A helical minibinder against a leucine-rich repeat protein

The starting design was a 72-residue minibinder that laid two helices against a leucine-rich repeat (LRR) protein from the FCB group of bacteria. All structures and changes in binding described here came from computation, and none was measured.

The target sequence, possibly one domain of a larger protein: MRNKLLILSCFLSISFWAQNTYVPDDNFEQALIDLGYDNVLDDYVLTSNITNVTSLQISNKGIQDLTGIESFTSLQQLFYIIMY

The starting binder sequence: SPTTIIIATQIITIIVAIATTLIHDIVEEYREKVKEKGKPDEEDEKEAQRKINETLQTALNLIKAVKKAAAA

Co-folded model of the target and the binder:
């Protein structure tokens, strides 16, 4: 019972990750909300909203952790300067 | 296979961590130049942006290769 529950939980997590990109930095996620790619600060963005983005303008947003950038598979230009 | 997905995820996490560190080093180098000159310099900023974009493209290409290998 316990092992089957753990396997099911692992499968559900994998399915969620296939549809959602983890963005733990709140400043990064807020920047994505401001650009119209996300709608709520919940540490996730729909992968389909970002996979085709080719240019990302996130300069001066105080972003410290770029986790989530791995799903921007079409990205060609990143504008990212931290002035702190 | 679940094992392959876990290994690929760990590799991608490492690639993102390295890229993040490299990009922060580039930004810190730029900040030091601003401090030395007492003001922002357009050519220094363009060079920092170029290095950031190069680092990003390398990381994303590696991530793409890892994802392709895991799907095989």
């Amino acid at each position: 019972m316990r092992n089957k529950l753990l396997i099911l939980s692992c499968f559900l997590s994998i399915s969620f990750w296939a549809q959602n990109t983890y963005v733990p930095d709140d400043n990064f996620e807020q920047a994505l909300i401001d650009l119209g790619y996300d709608n709520v600060l919940d540490d996730y963005v729909l992968t389909s909203n970002i996979t085709n983005v080719t240019s990302l303008q996130i300069s001066n947003k105080g972003i410290q952790d770029l986790t989530g950038i791995e799903s921007f598979t079409s990205l060609q230009q990143l504008f990212y300067i931290i002035m702190y | 296979s679940p094992t392959t997905i876990i290994i690929a995820t760990q590799i991608i996490t490492i690639i993102v961590a390295i890229a993040t560190t490299l990009i922060h080093d580039i930004v810190e180098e730029y900040r030091e130049k601003v401090k030395e000159k007492g003001k922002p310099d357009e050519e220094d900023e363009k060079e920092a942006q170029r290095k950031i974009n190069e680092t990003l493209q390398t990381a994303l290409n590696l991530i793409k290769a890892v994802k392709k290998a895991a799907a095989a």

Along the binder's first helix, Ile12 and Val16 rested on the target's helical Glu70, while Ile23, His24, Val27, Tyr30 and Arg31 met target loops around Gln64 and Ile82. On the second helix, Gln49, Ile52, Asn53, Leu56 and Gln57 followed the target's short strand, Gln77 to Phe79, and its flanks. Binder Leu60 and Ile63 returned to target Glu70.

In round 1, R31E+Q57T+I63K was expected to weaken the complex. Binder Arg31 had donated hydrogen bonds to the backbone of target Ile82 and Tyr84, which a glutamate side chain ordinarily cannot do, and Gln57 had reached the backbone of target Leu75 and Gln76. The variant could not be placed reliably, so any loss of these bonds was an inference.

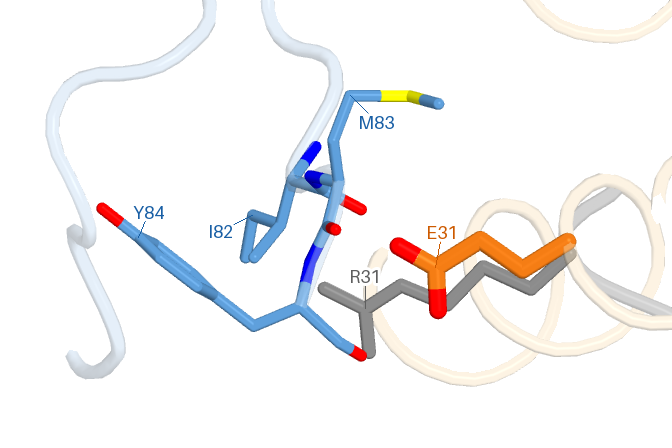
R31E overlaid on the earlier pose, with the old side chain gray, the new one orange, and target Ile82, Met83 and Tyr84 blue. These views use one predicted model apiece and draw its polar contacts as dashes; the text counts only contacts that most of the models share.

The N53I+L60N+I63H variant of round 2 was compared with the running best, and its predicted binding was judged worse. Binder Asn53 had hydrogen-bonded to target Gln77 and the backbone of Leu78. No dependable structure emerged, but isoleucine has no polar side-chain group to continue either bond.

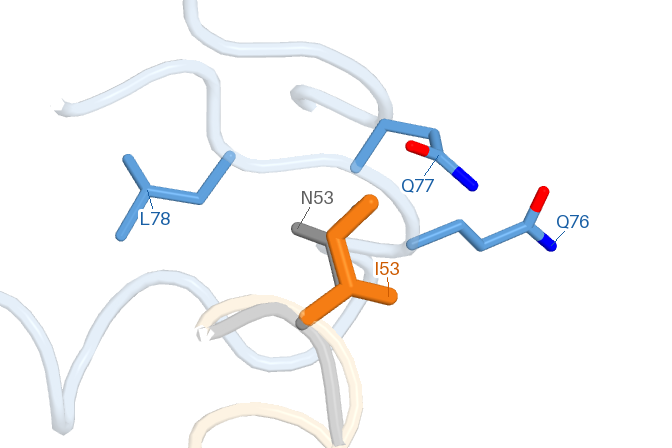
N53I overlaid on the earlier pose, beside target Gln76, Gln77 and Leu78.

Round 3 brought V27L+I63R+K64Q, which hurt predicted binding. Binder Val27 had lain against target Ile82 and Ile63 against target Glu70, while Lys64 grazed target Thr73. Arginine might have paired with the glutamate, but the variant's position was too uncertain to tell.

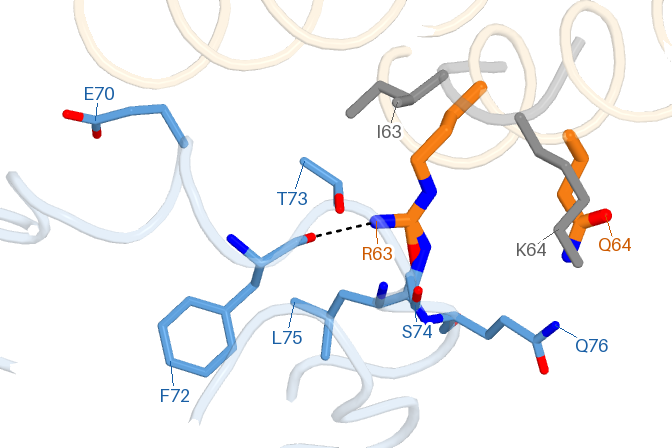
I63R and K64Q near target Glu70, Phe72, Thr73 and Leu75.

In round 4, T20M+H24W+R31Y was expected to loosen the complex. Binder Thr20 and His24 had sat by target Gln64, and both became bulkier while Arg31, with its bonds to the target backbone, was replaced. Crowding was plausible, though no trustworthy model showed it. The starting design remained the running best.

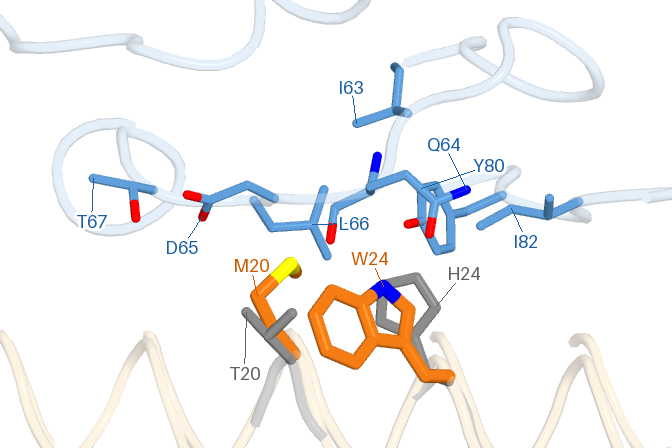
H24W and T20M overlaid on the earlier pose, near target Gln64, Leu66 and Tyr80.

Set against the running best, round 5's V27N+N53D+K67R was predicted to bind far better. Where binder Val27 had only leaned on target Ile82, Asn27 touched target Ile81 and Ile82 and hydrogen-bonded to the latter's backbone. Binder Asp53 kept the bond to the target's Leu78 backbone and still touched Gln77, though without bonding to it. Binder Arg67 bonded to the backbone of target Glu70, a residue the lysine had only brushed.

Elsewhere, binder Val34 gained contact with target Met83 and Gln49 a bond to the target's Leu78 backbone, while binder Arg31, Gln49 and Ile52 lost some packing. Satisfying exposed backbone groups probably helped, although no single mutation could be credited. All three were carried forward.

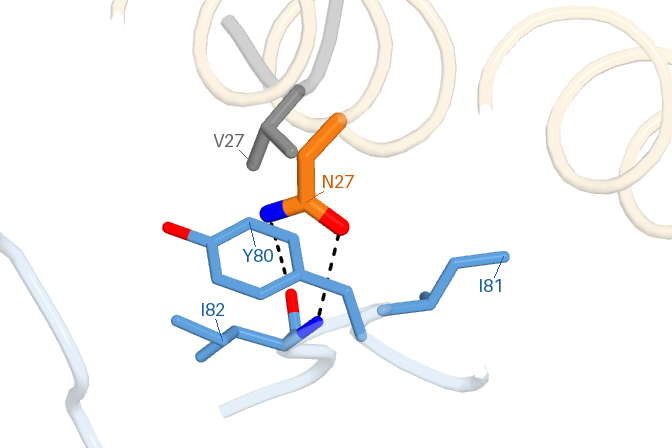
V27N beside target Tyr80, Ile81 and Ile82.

Round 6 turned to V16Y+I63K, which greatly hurt predicted binding. Binder Val16 had nestled against target Ile69 and Glu70, with binder Ile63 also on that glutamate. With no reliable placement, it could only be inferred that the ring was too large or that lysine replaced the nonpolar contact poorly.

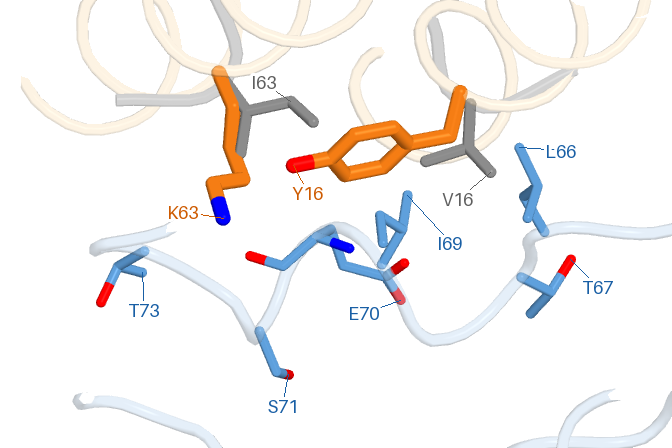
V16Y and I63K overlaid on the earlier pose, around target Ile69, Glu70 and Thr73.

In round 7, R31W+D53M was expected to weaken the complex greatly. Binder Arg31 by then only skimmed the target, whereas Trp31 covered target Ile81, Met83 and Tyr84 and bonded to the Ile82 backbone. Binder Met53 spread over target Gln76 to Leu78 but lacked aspartate's backbone bond, and binder Tyr30 and Val34 lost their hold on target Met83. The added surface apparently did not repay these losses.

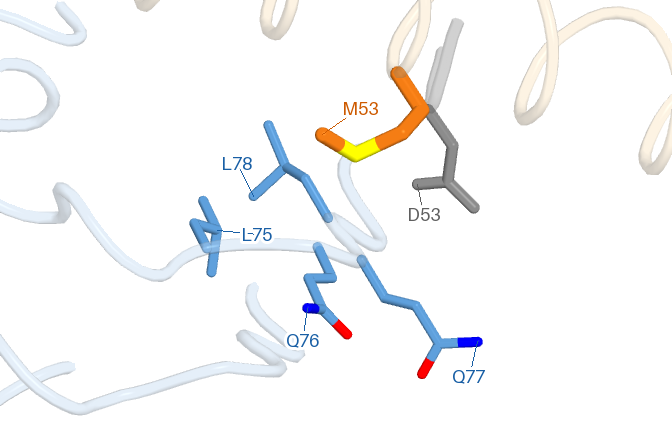
D53M beside target Leu75, Gln76, Gln77 and Leu78.

The V16I+Y30Q+L56Q variant of round 8 was judged far worse than the running best in computed binding. Binder Tyr30 had covered target Ile81 and Met83, and Leu56 had met target Leu75. Glutamine probably suited these greasy partners poorly, and isoleucine added bulk beside target Ile69, but no convincing arrangement was found.

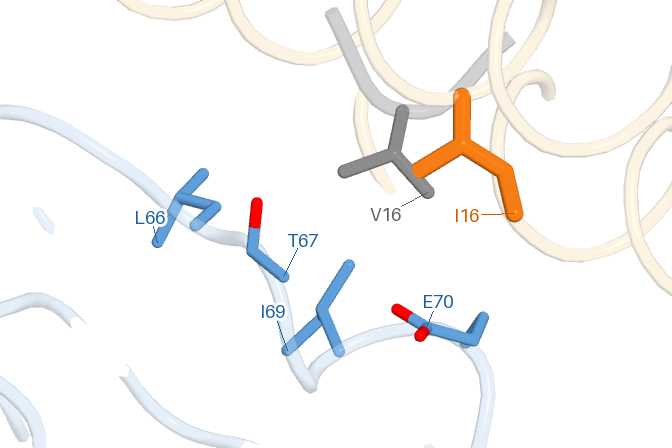
V16I overlaid on the earlier pose, near target Leu66, Ile69 and Glu70.

Round 9 brought L56P+L60N+R67L, which sharply reduced predicted binding. The binding mode was unresolved. Proline may have distorted the binder's second helix where it met target Leu75, and leucine could not reproduce the bond from binder Arg67 to the target's Glu70 backbone.

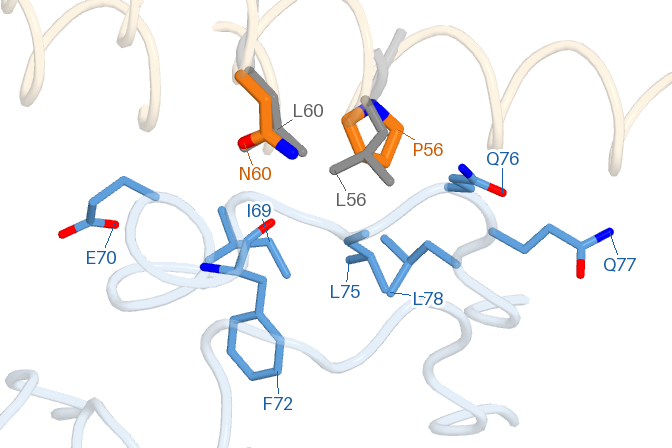
L60N and L56P overlaid on the earlier pose, facing target Ile69, Phe72, Leu75 and Leu78.

In round 10, T20V+Q49I+D53T was expected to give a much weaker complex. Binder Thr20 had bonded to the backbone of target Leu66, and binder Gln49 and Asp53 to that of target Leu78. Valine and isoleucine removed polar groups, and the uncertain model left open whether threonine could stand in for aspartate.

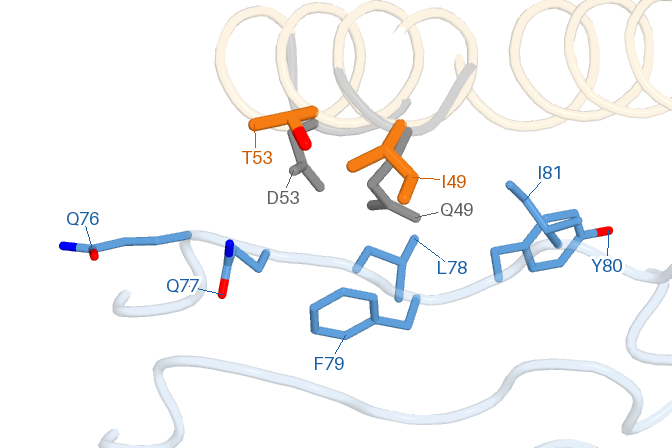
Q49I and D53T overlaid on the earlier pose, along target Gln77, Leu78 and Phe79.

Compared with the running best, round 11's I12A+Y30H+Q57N was predicted to bind far worse. Each binder side chain shrank: Ile12 on target Glu70, Tyr30 on target Ile81 and Met83, and Gln57 at the target's Leu75 backbone. The replacements may have fallen short of their partners, though no firm structure confirmed this.

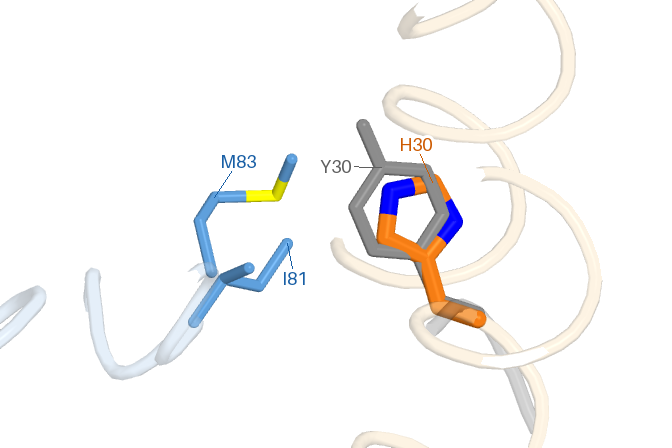
Y30H overlaid on the earlier pose, beside target Ile81 and Met83.

Round 12 turned to V16T+Q49M+L60Q, which badly hurt modelled binding. Methionine could not make the bond from binder Gln49 to the target's Leu78 backbone, and the other mutations put polar groups near the hydrophobic target Ile69. Without a credible placement, the cause stayed open.

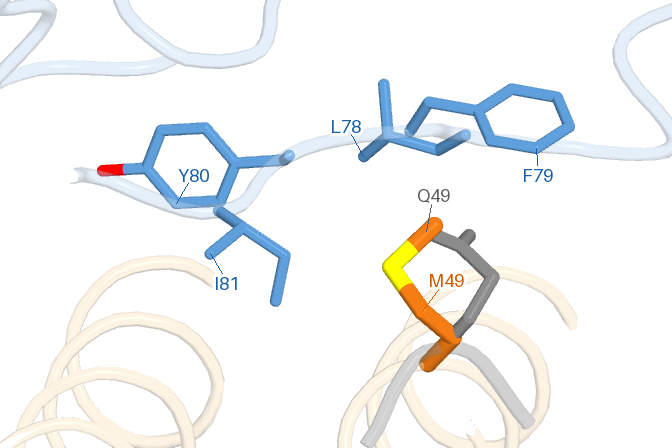
Q49M beside target Leu78, Phe79, Tyr80 and Ile81.

In round 13, N27L+Y30F+L60E was expected to weaken the complex severely. Leucine removed the amide through which binder Asn27 held the target's Ile82 backbone, binder Tyr30 lost its hydroxyl, and a negative charge arrived near target Glu70. A lost bond and repulsion were both plausible, but the geometry was undetermined.

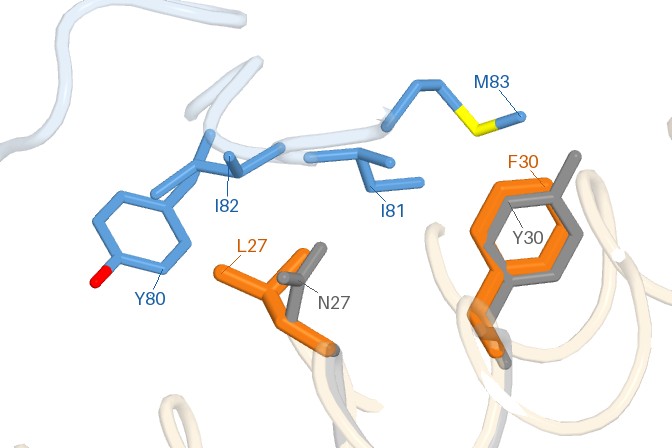
N27L and Y30F overlaid on the earlier pose, along target Tyr80 to Met83.

The T20V+R31I+A48L variant of round 14 was judged far worse in predicted binding. Binder Val20 touched target Leu66 without threonine's backbone bond. Binder Ile31 reached target Tyr84, and Leu48 pressed on target Ile81, which alanine had scarcely met. Meanwhile binder Tyr30 lost target Ile81 and binder Val34 lost target Met83, suggesting that new packing had displaced useful contacts.

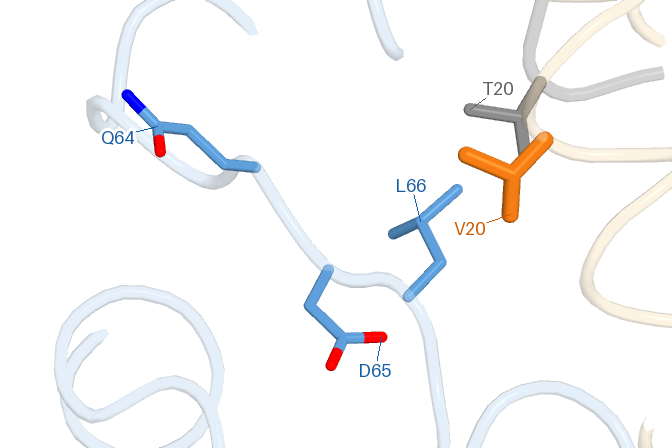
T20V beside target Gln64, Asp65 and Leu66.

Round 15 brought D53Y+L56V, which greatly lowered predicted binding. Binder Tyr53 lay on target Gln76 and Gln77 without bonding to the Leu78 backbone, and binder Val56 met target Leu78 instead of Leu75. Binder Asn27 and Arg31 gained backbone bonds, but Arg67 lost its bond to target Glu70. The bulky ring may have shifted the binder's seating.

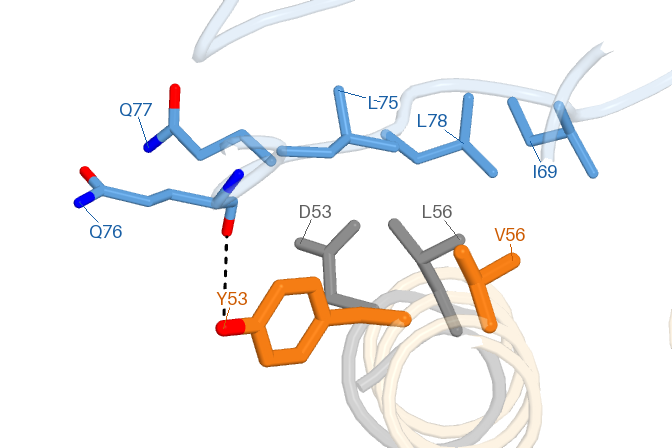
D53Y and L56V facing target Ile69 and Leu75 to Leu78.

In round 16, V16N+Q49M was expected to leave the complex much weaker. Binder Val16 gave way to an amide beside target Ile69, and binder Gln49 to a nonpolar chain beside the target strand. Either mismatch could have mattered, and the model was too doubtful to separate them.

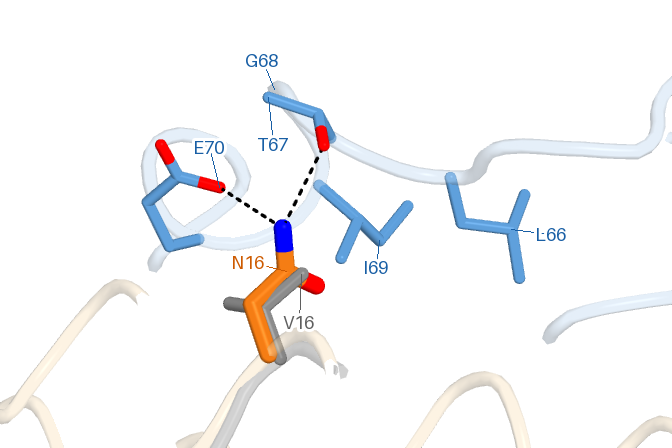
V16N near target Leu66, Ile69 and Glu70.

Weighed against the running best, round 17's V16I+N27I+Q57K was predicted to bind far worse. Binder Asn27 and Gln57 had bonded to the backbone of target Ile82 and Leu75, respectively. No settled structure resulted, but as in round 13, a hydrocarbon at binder position 27 could not supply the Ile82 bond.

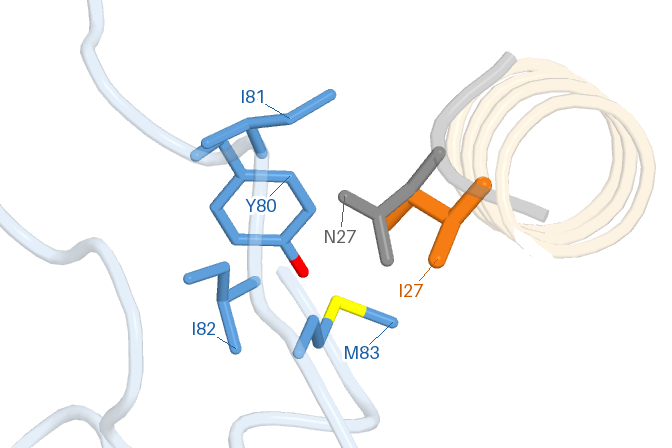
N27I beside target Tyr80, Ile81, Ile82 and Met83.

Round 18 turned to T20I+L60I, which hurt computed binding severely. Binder Leu60 had only brushed the target around Ile69 and Phe72, and the variant's own contacts could not be established. As in rounds 10 and 14, removing the hydroxyl that linked binder Thr20 to the target's Leu66 backbone was a possible cause.

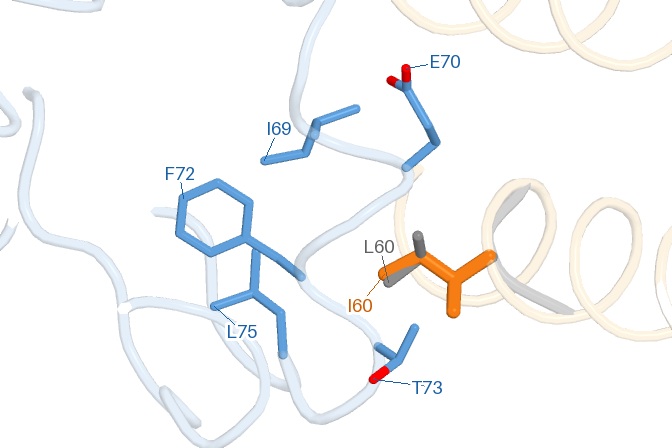
L60I overlaid on the earlier pose, near target Ile69, Glu70, Phe72 and Leu75.

In round 19, D53S+L56I was expected to strengthen the complex. Binder Ser53 gave up aspartate's packing on target Gln77 but kept the bond to the Leu78 backbone. Binder Ile56 touched target Ile69, Leu75 and Leu78, where leucine had engaged only Leu75. Binder His24 gained bonds to target Tyr80 and the Gln64 backbone, while binder Gln49 and Gln57 lost theirs to the backbone of target Leu78 and Leu75. A fuller fit to the hydrophobic patch probably contributed, although neither mutation was tested alone. Both were kept.

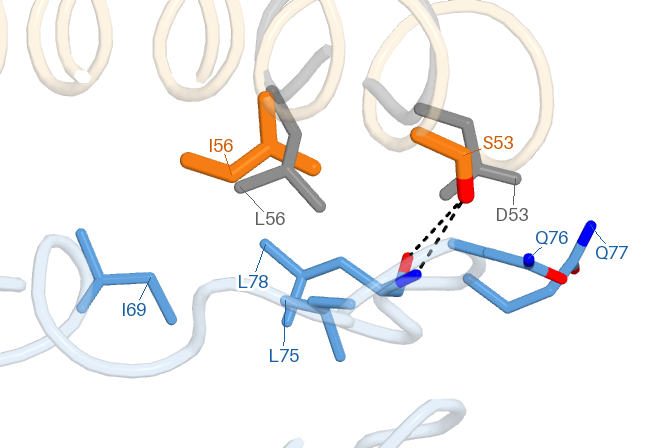
L56I and D53S facing target Ile69, Leu75, Gln77 and Leu78.

The best design overall thus carried V27N+N53S+L56I+K67R. It was predicted to bind far better than the start, with a confidently modelled interface.

The final binder sequence: SPTTIIIATQIITIIVAIATTLIHDINEEYREKVKEKGKPDEEDEKEAQRKISETIQTALNLIKAVRKAAAA

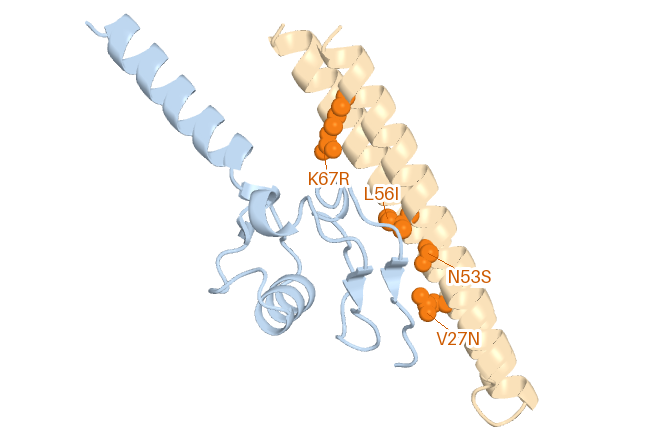
The final complex, with the target pale blue, the binder pale orange, and side chains that differ from the start as orange spheres.

The predictions favored polar side chains that reached exposed target backbone, set among closely fitted nonpolar ones. On the binder, this meant asparagine at 27 for target Tyr80 and Ile82, a small polar residue such as serine at 53 for target Leu78, and arginine at 67 for target Glu70. Binder His24, Arg31 and Gln57 added backbone bonds, and Thr20 was retained. The favored packing came from binder Ile56 on target Ile69, Leu75 and Leu78, binder Val16 on target Ile69 and Glu70, and binder Tyr30 on target Ile81 and Met83, with binder Ile12, Leu60 and Ile63 around target Glu70.

The predictions disfavored variants with nonpolar residues at binder positions 20, 27 or 53, larger or polar residues at 16, glutamine, proline or valine at 56, or a positive charge at 63, despite the nearby glutamate. Because mutations always came in groups, each of these preferences remained an inference from combinations.